# Binder design against an archaeal isochorismatase-like protein

The target is an isochorismatase-like domain-containing protein from an uncultured archaeon, and the sequence used may represent only one domain.

Target sequence: MIDLGRNPVLVIIDVQKAWDGLFPGKWSSEDAVSNISKLLGKWRSEGWKVIHVRHDSRKPQSIIKEGKPGFAFKDEVKPIEGEAVITKHVNSAFIGTNLEEMLRNEGPSTVVICGLVTDHCVSTTARMSGNLGFNTVVPGDGCATYPKKTPQGREIDALTVHEVNLASINGEFANVVPVSDLL

Starting binder sequence: QSEEDFTPAERDPTTPAGRRRKRRQFERDARRLRAIRALIADLFRRIEASGGAERRALSDRLDRVMRYAYQ

This is the structural model for those sequences.
Amino acid sequence: MIDLGRNPVLVIIDVQKAWDGLFPGKWSSEDAVSNISKLLGKWRSEGWKVIHVRHDSRKPQSIIKEGKPGFAFKDEVKPIEGEAVITKHVNSAFIGTNLEEMLRNEGPSTVVICGLVTDHCVSTTARMSGNLGFNTVVPGDGCATYPKKTPQGREIDALTVHEVNLASINGEFANVVPVSDLL
Amino acid sequence: QSEEDFTPAERDPTTPAGRRRKRRQFERDARRLRAIRALIADLFRRIEASGGAERRALSDRLDRVMRYAYQ
Repeated sequence: MIDLGRNPVLVIIDVQKAWDGLFPGKWSSEDAVSNISKLLGKWRSEGWKVIHVRHDSRKPQSIIKEGKPGFAFKDEVKPIEGEAVITKHVNSAFIGTNLEEMLRNEGPSTVVICGLVTDHCVSTTARMSGNLGFNTVVPGDGCATYPKKTPQGREIDALTVHEVNLASINGEFANVVPVSDLL
Repeated sequence: QSEEDFTPAERDPTTPAGRRRKRRQFERDARRLRAIRALIADLFRRIEASGGAERRALSDRLDRVMRYAYQ
């Protein structure tokens, strides 16, 4: 079991209803949101700080935008009274938000970053967290993504996209572990 | 639709007319979300059943839909 130290913070990235029912059978894992819900239950039981991050697109046509149904948090991670909520407009949860200030004020030994999607908002936020000097942990099975393709059009399955991005983060920006190590 | 197309009551979300306007917009956005989900599911299914130039064209459409809807 990983030693989380003092005041570990859980940061949950973009677990919103815009993703409901999208890419059935094509996600790198269908269990990521359930696993995030377990982490959330653990943090709540310990009285540790949780920060919910939601994306709000600046493009009016986007389905992931304030005022639209896709913006709402998925039921499995719905914030409760006393838990922080941050709205971001770009991939990094640090850009244009007070996330760094909130983390510095809490003084955590460990920052746990999970959510959607592994290679975009999770990757960008975890890399920036590491660069900012936070001891960063990413639970691999608390993240998921969907298939991508190369600029030349070669398709890359979701599990490969997921694993390559985690491998690229691990040891350099964050410690990548299974969710079970944090329960 | 611009804000000037609405009555003062419709522009005020605390009035019955304002609440009805807000519900209708939310319902339109919900229908759009479901339509986009269905389109993406159909594109994936067709990609799996295709090859060559058809597969490349379908994959490009999927990328455009994702950019349009999720950026």

The site consists largely of loops and short helical stretches, taking in target residues K17 to K26, S57 to G70, and Y146 to E155. The 71-residue minibinder meets it with two helices and a short C-terminal tail. All structures and binding outcomes here are computed predictions, with no affinity measurements behind them. Each step makes one or more swaps in the parent sequence, meaning the best design so far, and is judged against it.

## The target loop from Q61 to P69

Step 1 makes the swap F26I in the binder's first helix, where the phenylalanine rests against target P69. The calculation strongly disfavors it, and no reliable binding arrangement emerges. Aromatic rings stack well on proline, and a shorter, branched side chain probably cannot supply that contact.

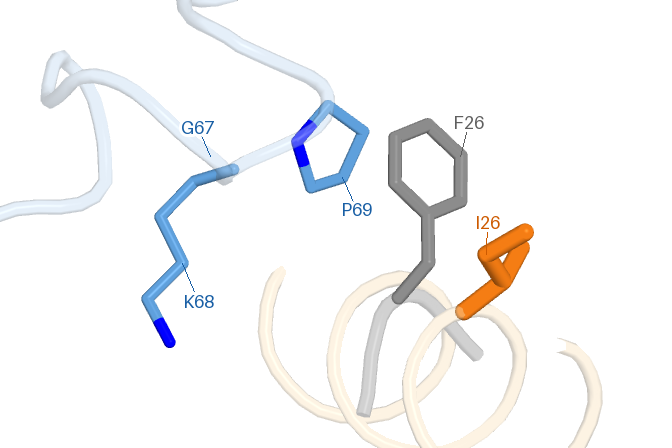
The F26I swap near target G67, K68 and P69, with the old side chain in gray, the new one in orange and target residues in blue. These views use one predicted model apiece and draw its polar contacts as dashes; the text follows the consensus of the predictions, so the two can differ.

Step 2 introduces A69Y at the end of the second helix, where the alanine's backbone hydrogen-bonds to target S62 and to the backbone of I63. The modelled interface improves, and this variant becomes the parent sequence. Tyrosine keeps those bonds and adds packing against I63, plausibly covering hydrophobic surface that a methyl group leaves exposed. Elsewhere, binder E48 stops packing against target K26.

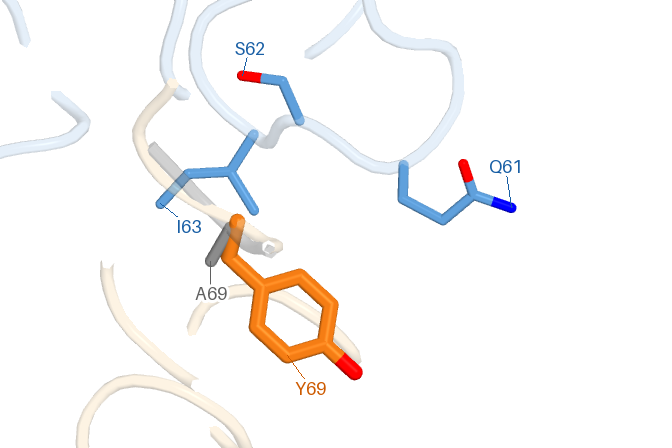
The A69Y swap beside target Q61, S62 and I63.

Step 3 combines F26L, D60L and M66F. In the parent sequence, F26 touches target K68 and P69, D60 forms a salt bridge with K149, and M66 lies against F23 and Y146. The predicted effect is strongly negative, leaving the binder's placement uncertain. Losing a ring, removing a charge pair and adding bulk could each contribute, and this step cannot separate them.

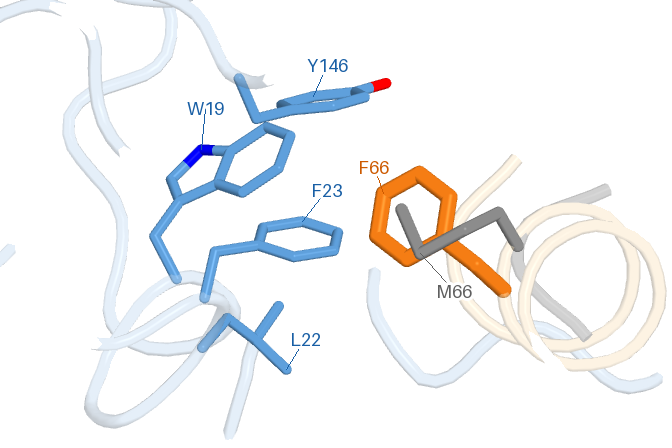
The M66F swap among target W19, L22, F23 and Y146.

Step 4 brings together F26V, A30V and R37A in the first helix. F26 lies on target K68 and P69, A30 only grazes P69, and R37 contacts D20 and hydrogen-bonds to its backbone. The set is predicted to destabilize the complex severely, and no dependable pose is found. Valine offers no ring and alanine cannot make the arginine's hydrogen bond, but the individual costs are unknown.

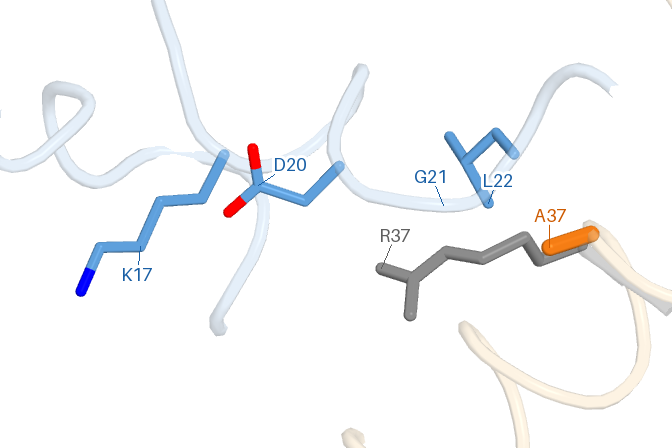
The R37A swap next to target K17, D20, G21 and L22.

In step 5 the swap is D29R, replacing an aspartate that sits against target K68 and P69. The modelled interface deteriorates sharply, to the point that the binder cannot be placed with confidence. Arginine is much larger and brings positive charge toward a lysine, so crowding and repulsion are both plausible causes.

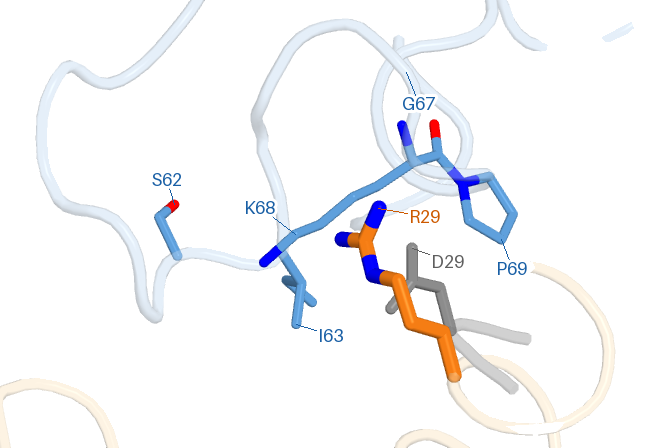
The D29R variant laid onto the parent's pose, with target S62, I63, G67, K68 and P69.

## The flanks at K26, Q61 and E155

Step 6 tests F44Y, where the phenylalanine of the first helix packs against target F23 and K26. The swap is disfavored by the calculation. Tyrosine retains both partners, while binder R32 gains a hydrogen bond to the backbone of target Q61 and binder R55 loses its salt bridge with E155. The extra hydroxyl may shift the binder a little, though the local contacts offer no clear explanation.

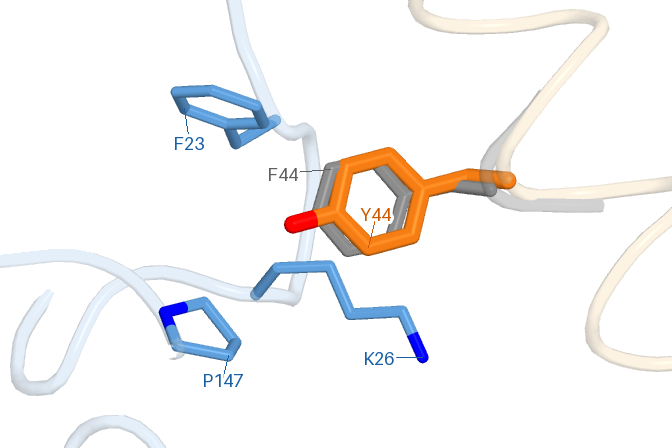
The F44Y swap alongside target F23, K26 and P147.

Step 7 makes the swaps R32P, R55P and Y68G. Beforehand, R32 lies near the similarly charged target K68, R55 pairs with E155, and Y68 leans on Q61. The predicted effect is heavily negative, with no trustworthy model of the complex. Proline interrupts helical hydrogen bonding and glycine loosens a helix, so damage to the binder's fold may add to the loss of side-chain contacts.

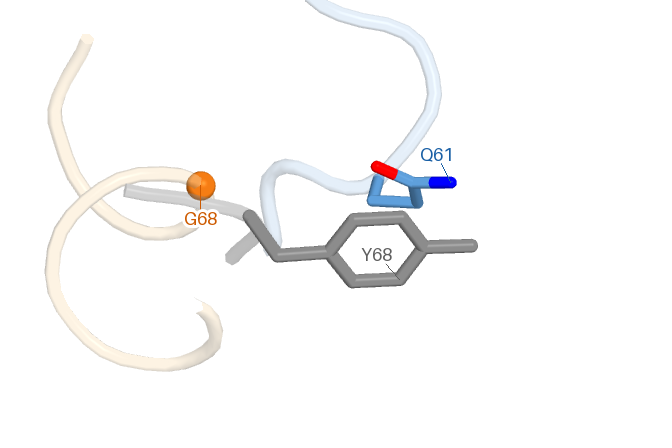
The Y68G swap beside target Q61.

## The surface around I63 and P69

Step 8 introduces L33M, at a leucine of the first helix that contacts target I63. This is predicted to stabilize the complex, and the methionine is carried forward alongside Y69. Its partner is still I63, so no new contact accounts for the gain. A longer, unbranched hydrophobic chain may simply fit that surface more closely.

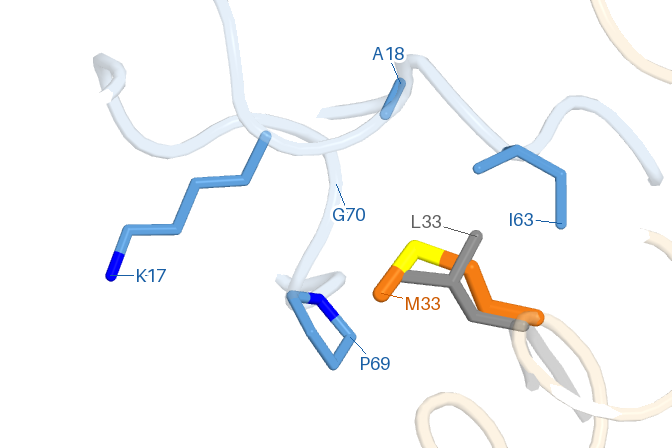
The L33M swap among target K17, A18, I63, P69 and G70.

Step 9 applies F26L alone, replacing the ring that rests on target P69. The modelled interface deteriorates greatly. Leucine makes no persistent contact with the target, and it is not enough that binder D29 gains a salt bridge with K68 or that binder R32 is no longer close to that lysine. As with isoleucine, hydrophobicity without a flat ring appears insufficient. This swap could by itself explain the result of step 3.

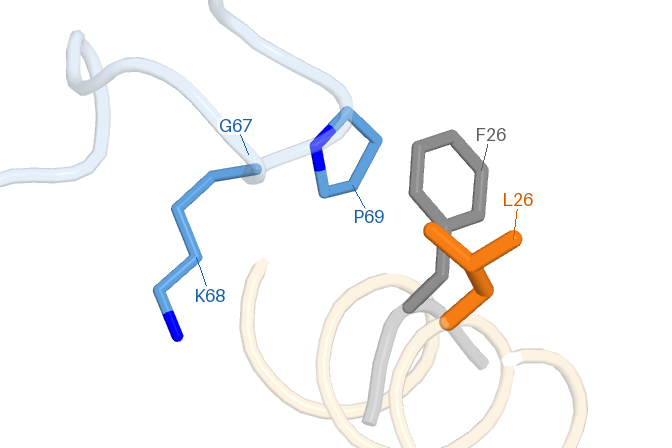
The F26L swap near target G67, K68 and P69.

Step 10 makes D29Y at the aspartate adjoining target K68 and P69. The calculation weighs heavily against it and yields no convincing pose. Since neutral tyrosine fares as poorly as arginine, charge repulsion cannot be the whole explanation. The position more likely needs a small side chain, a negative charge, or both.

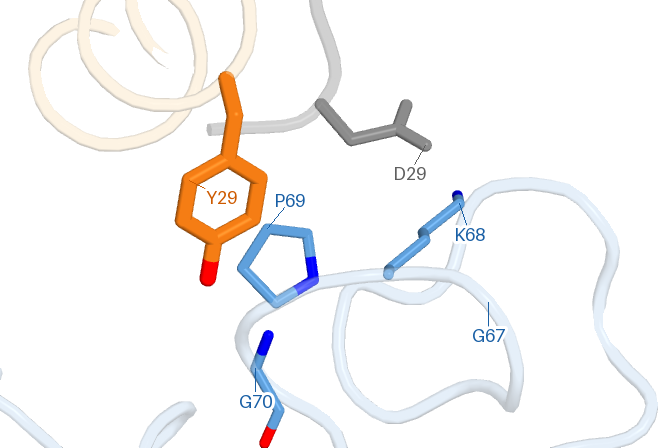
The D29Y swap with target G67, K68, P69 and G70.

Step 11 tries Y69M, where the tyrosine packs on target I63 and its backbone bonds to S62 and I63. The predicted effect is negative. Methionine preserves the packing and the bond to S62, but the backbone-to-backbone bond with I63 disappears. Alanine makes that bond without the packing, so tyrosine's advantage may lie in allowing both.

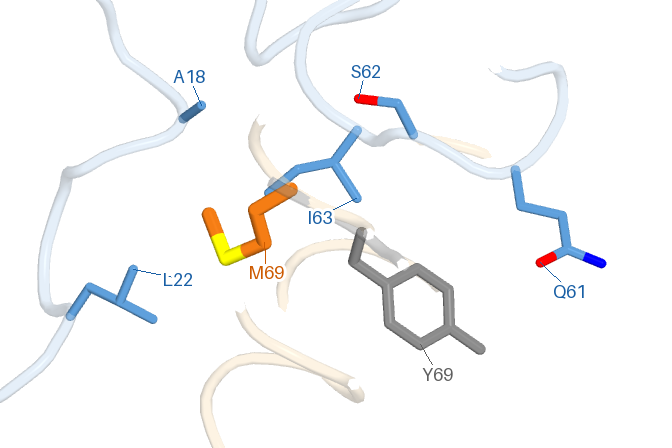
The Y69M swap among target A18, L22, Q61, S62 and I63.

In step 12, M33V replaces the methionine lying against target I63. The swap is predicted to destabilize the complex substantially. Valine still touches I63, but binder Y70 loses its hydrogen bond to the backbone of target A18. The order of methionine, then leucine, then valine suggests that reach and flexibility matter here, and valine is also less suited to a helix.

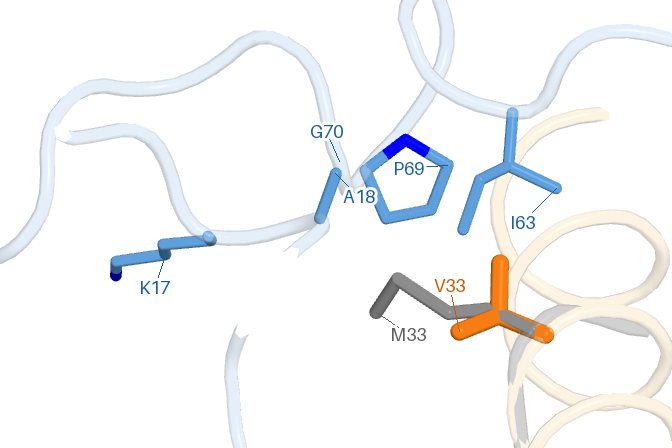
The M33V swap among target K17, A18, I63, P69 and G70.

## The contacts at K59 and A18

Step 13 makes R67K in the second helix, at an arginine that only brushes target K59. The predicted effect is essentially neutral, and the parent sequence is retained. Lysine has the same charge and an equally marginal contact, which suggests that little depends on arginine's particular shape.

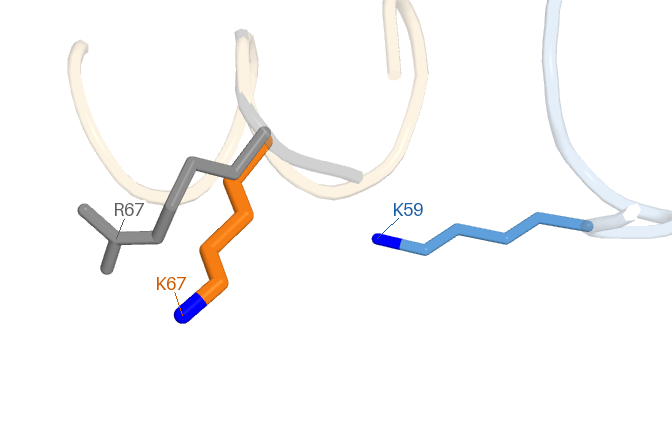
The R67K swap next to target K59.

Step 14 introduces Y70F in the binder's tail. The tyrosine nestles among target A18, W19, L22, I63 and I64 and hydrogen-bonds to the backbone of A18. The modelled interface deteriorates. Phenylalanine keeps all the packing partners but lacks the hydroxyl, and the lost hydrogen bond is the likeliest cause. Elsewhere, binder M33 and Q71 gain contact with target P69 and K59 respectively, while binder D63 stops packing on K149.

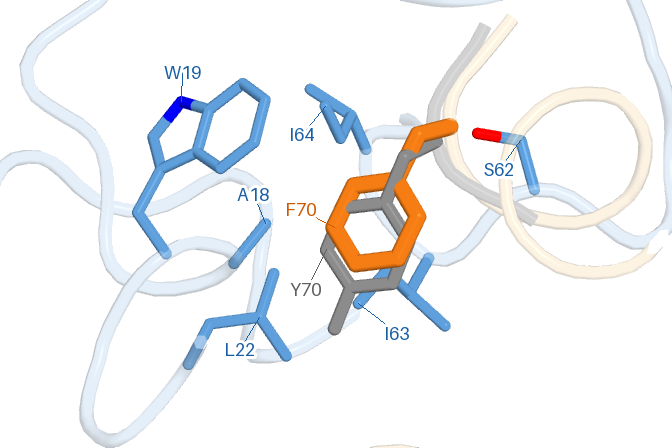
The Y70F swap among target A18, W19, L22, S62, I63 and I64.

## The edges at P69, K26 and K149

Step 15 tests F26M at the phenylalanine covering target P69. It is disfavored by the calculation, although by less than leucine is. Methionine holds no consistent target contact. As in step 9, binder D29 pairs with target K68 and R32 is no longer near it, and this time binder M33 also reaches P69. That contact may soften the loss without replacing the ring.

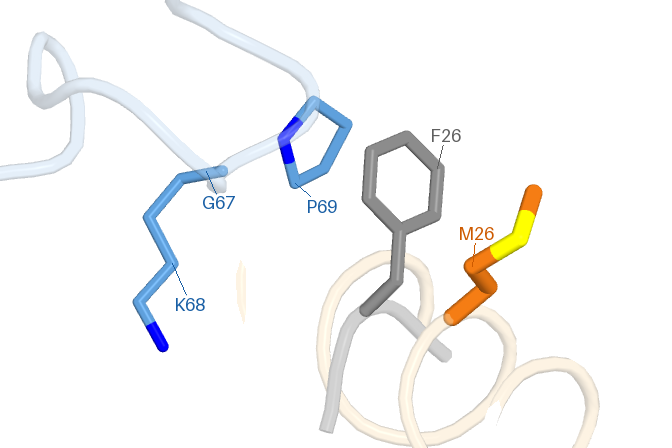
The F26M swap near target G67, K68 and P69.

Step 16 combines F44Q, E48D and S59V. In the parent sequence, F44 packs on target F23, K26 and P147, E48 forms a salt bridge with K26, and S59 touches K149 and hydrogen-bonds to E155. The set is favored by the calculation and is kept. Q44 contacts only K26, and D48 preserves the salt bridge. V59 gives up the hydrogen bond and packs against both K149 and E155, while binder D60 gains packing on K149. Valine may suit the aliphatic stems of those charged residues, and glutamine an exposed edge, but no single swap can be credited.

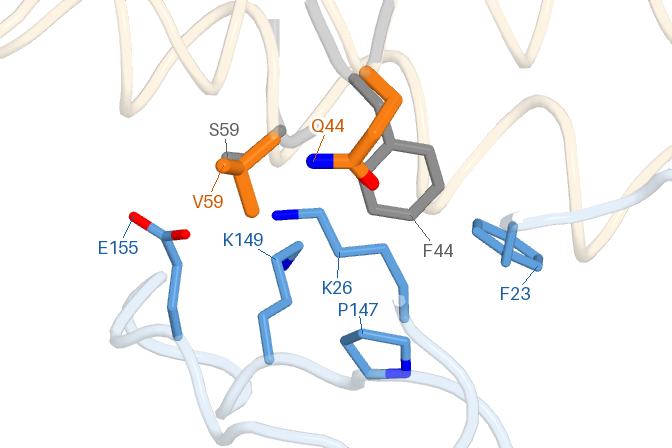
The F44Q and S59V swaps with target F23, K26, P147, K149 and E155.

## The complete interface

The best design overall is that of step 16, carrying L33M, F44Q, E48D, S59V and A69Y. The calculation favors it far above the starting binder and models its interface with confidence.

Final binder sequence: QSEEDFTPAERDPTTPAGRRRKRRQFERDARRMRAIRALIADLQRRIDASGGAERRALVDRLDRVMRYYYQ

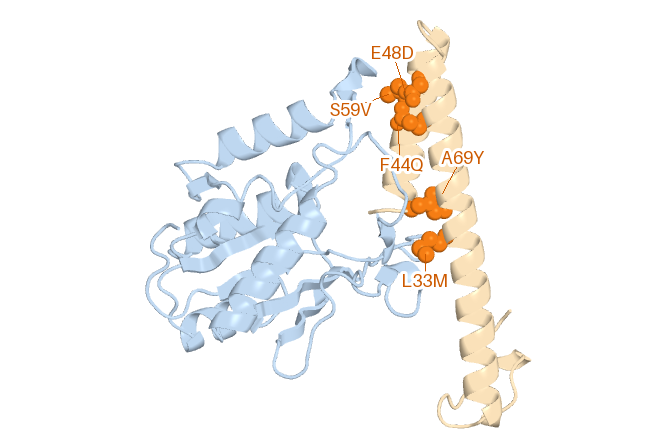
The final complex, with the target in pale blue, the binder in pale orange and side chains that differ from the start as orange spheres.

The predictions favor a binder built around target I63 and P69. They call for phenylalanine at binder position 26 to cover P69, aspartate at 29 beside K68, and a long, flexible methionine at 33 against I63. Tyrosine is preferred at 69, where the backbone bonds to S62 and I63, and at 70, where the ring fills a hydrophobic patch and the hydroxyl reaches the backbone of A18.

Around this centre, the final model places binder I40, L62 and M66 against target F23. Binder D48, R55 and D60 pair with the oppositely charged K26, E155 and K149, though these contacts are not tested singly. Q44, D48 and V59 are supported only as a group, and position 67 accepts arginine or lysine. The calculations argue against aliphatic residues at 26, bulky ones at 29, valine at 33, tyrosine at 44, methionine at 69 and removal of the hydroxyl at 70. On the weaker evidence of one combined step, they also discourage proline and glycine within the helices.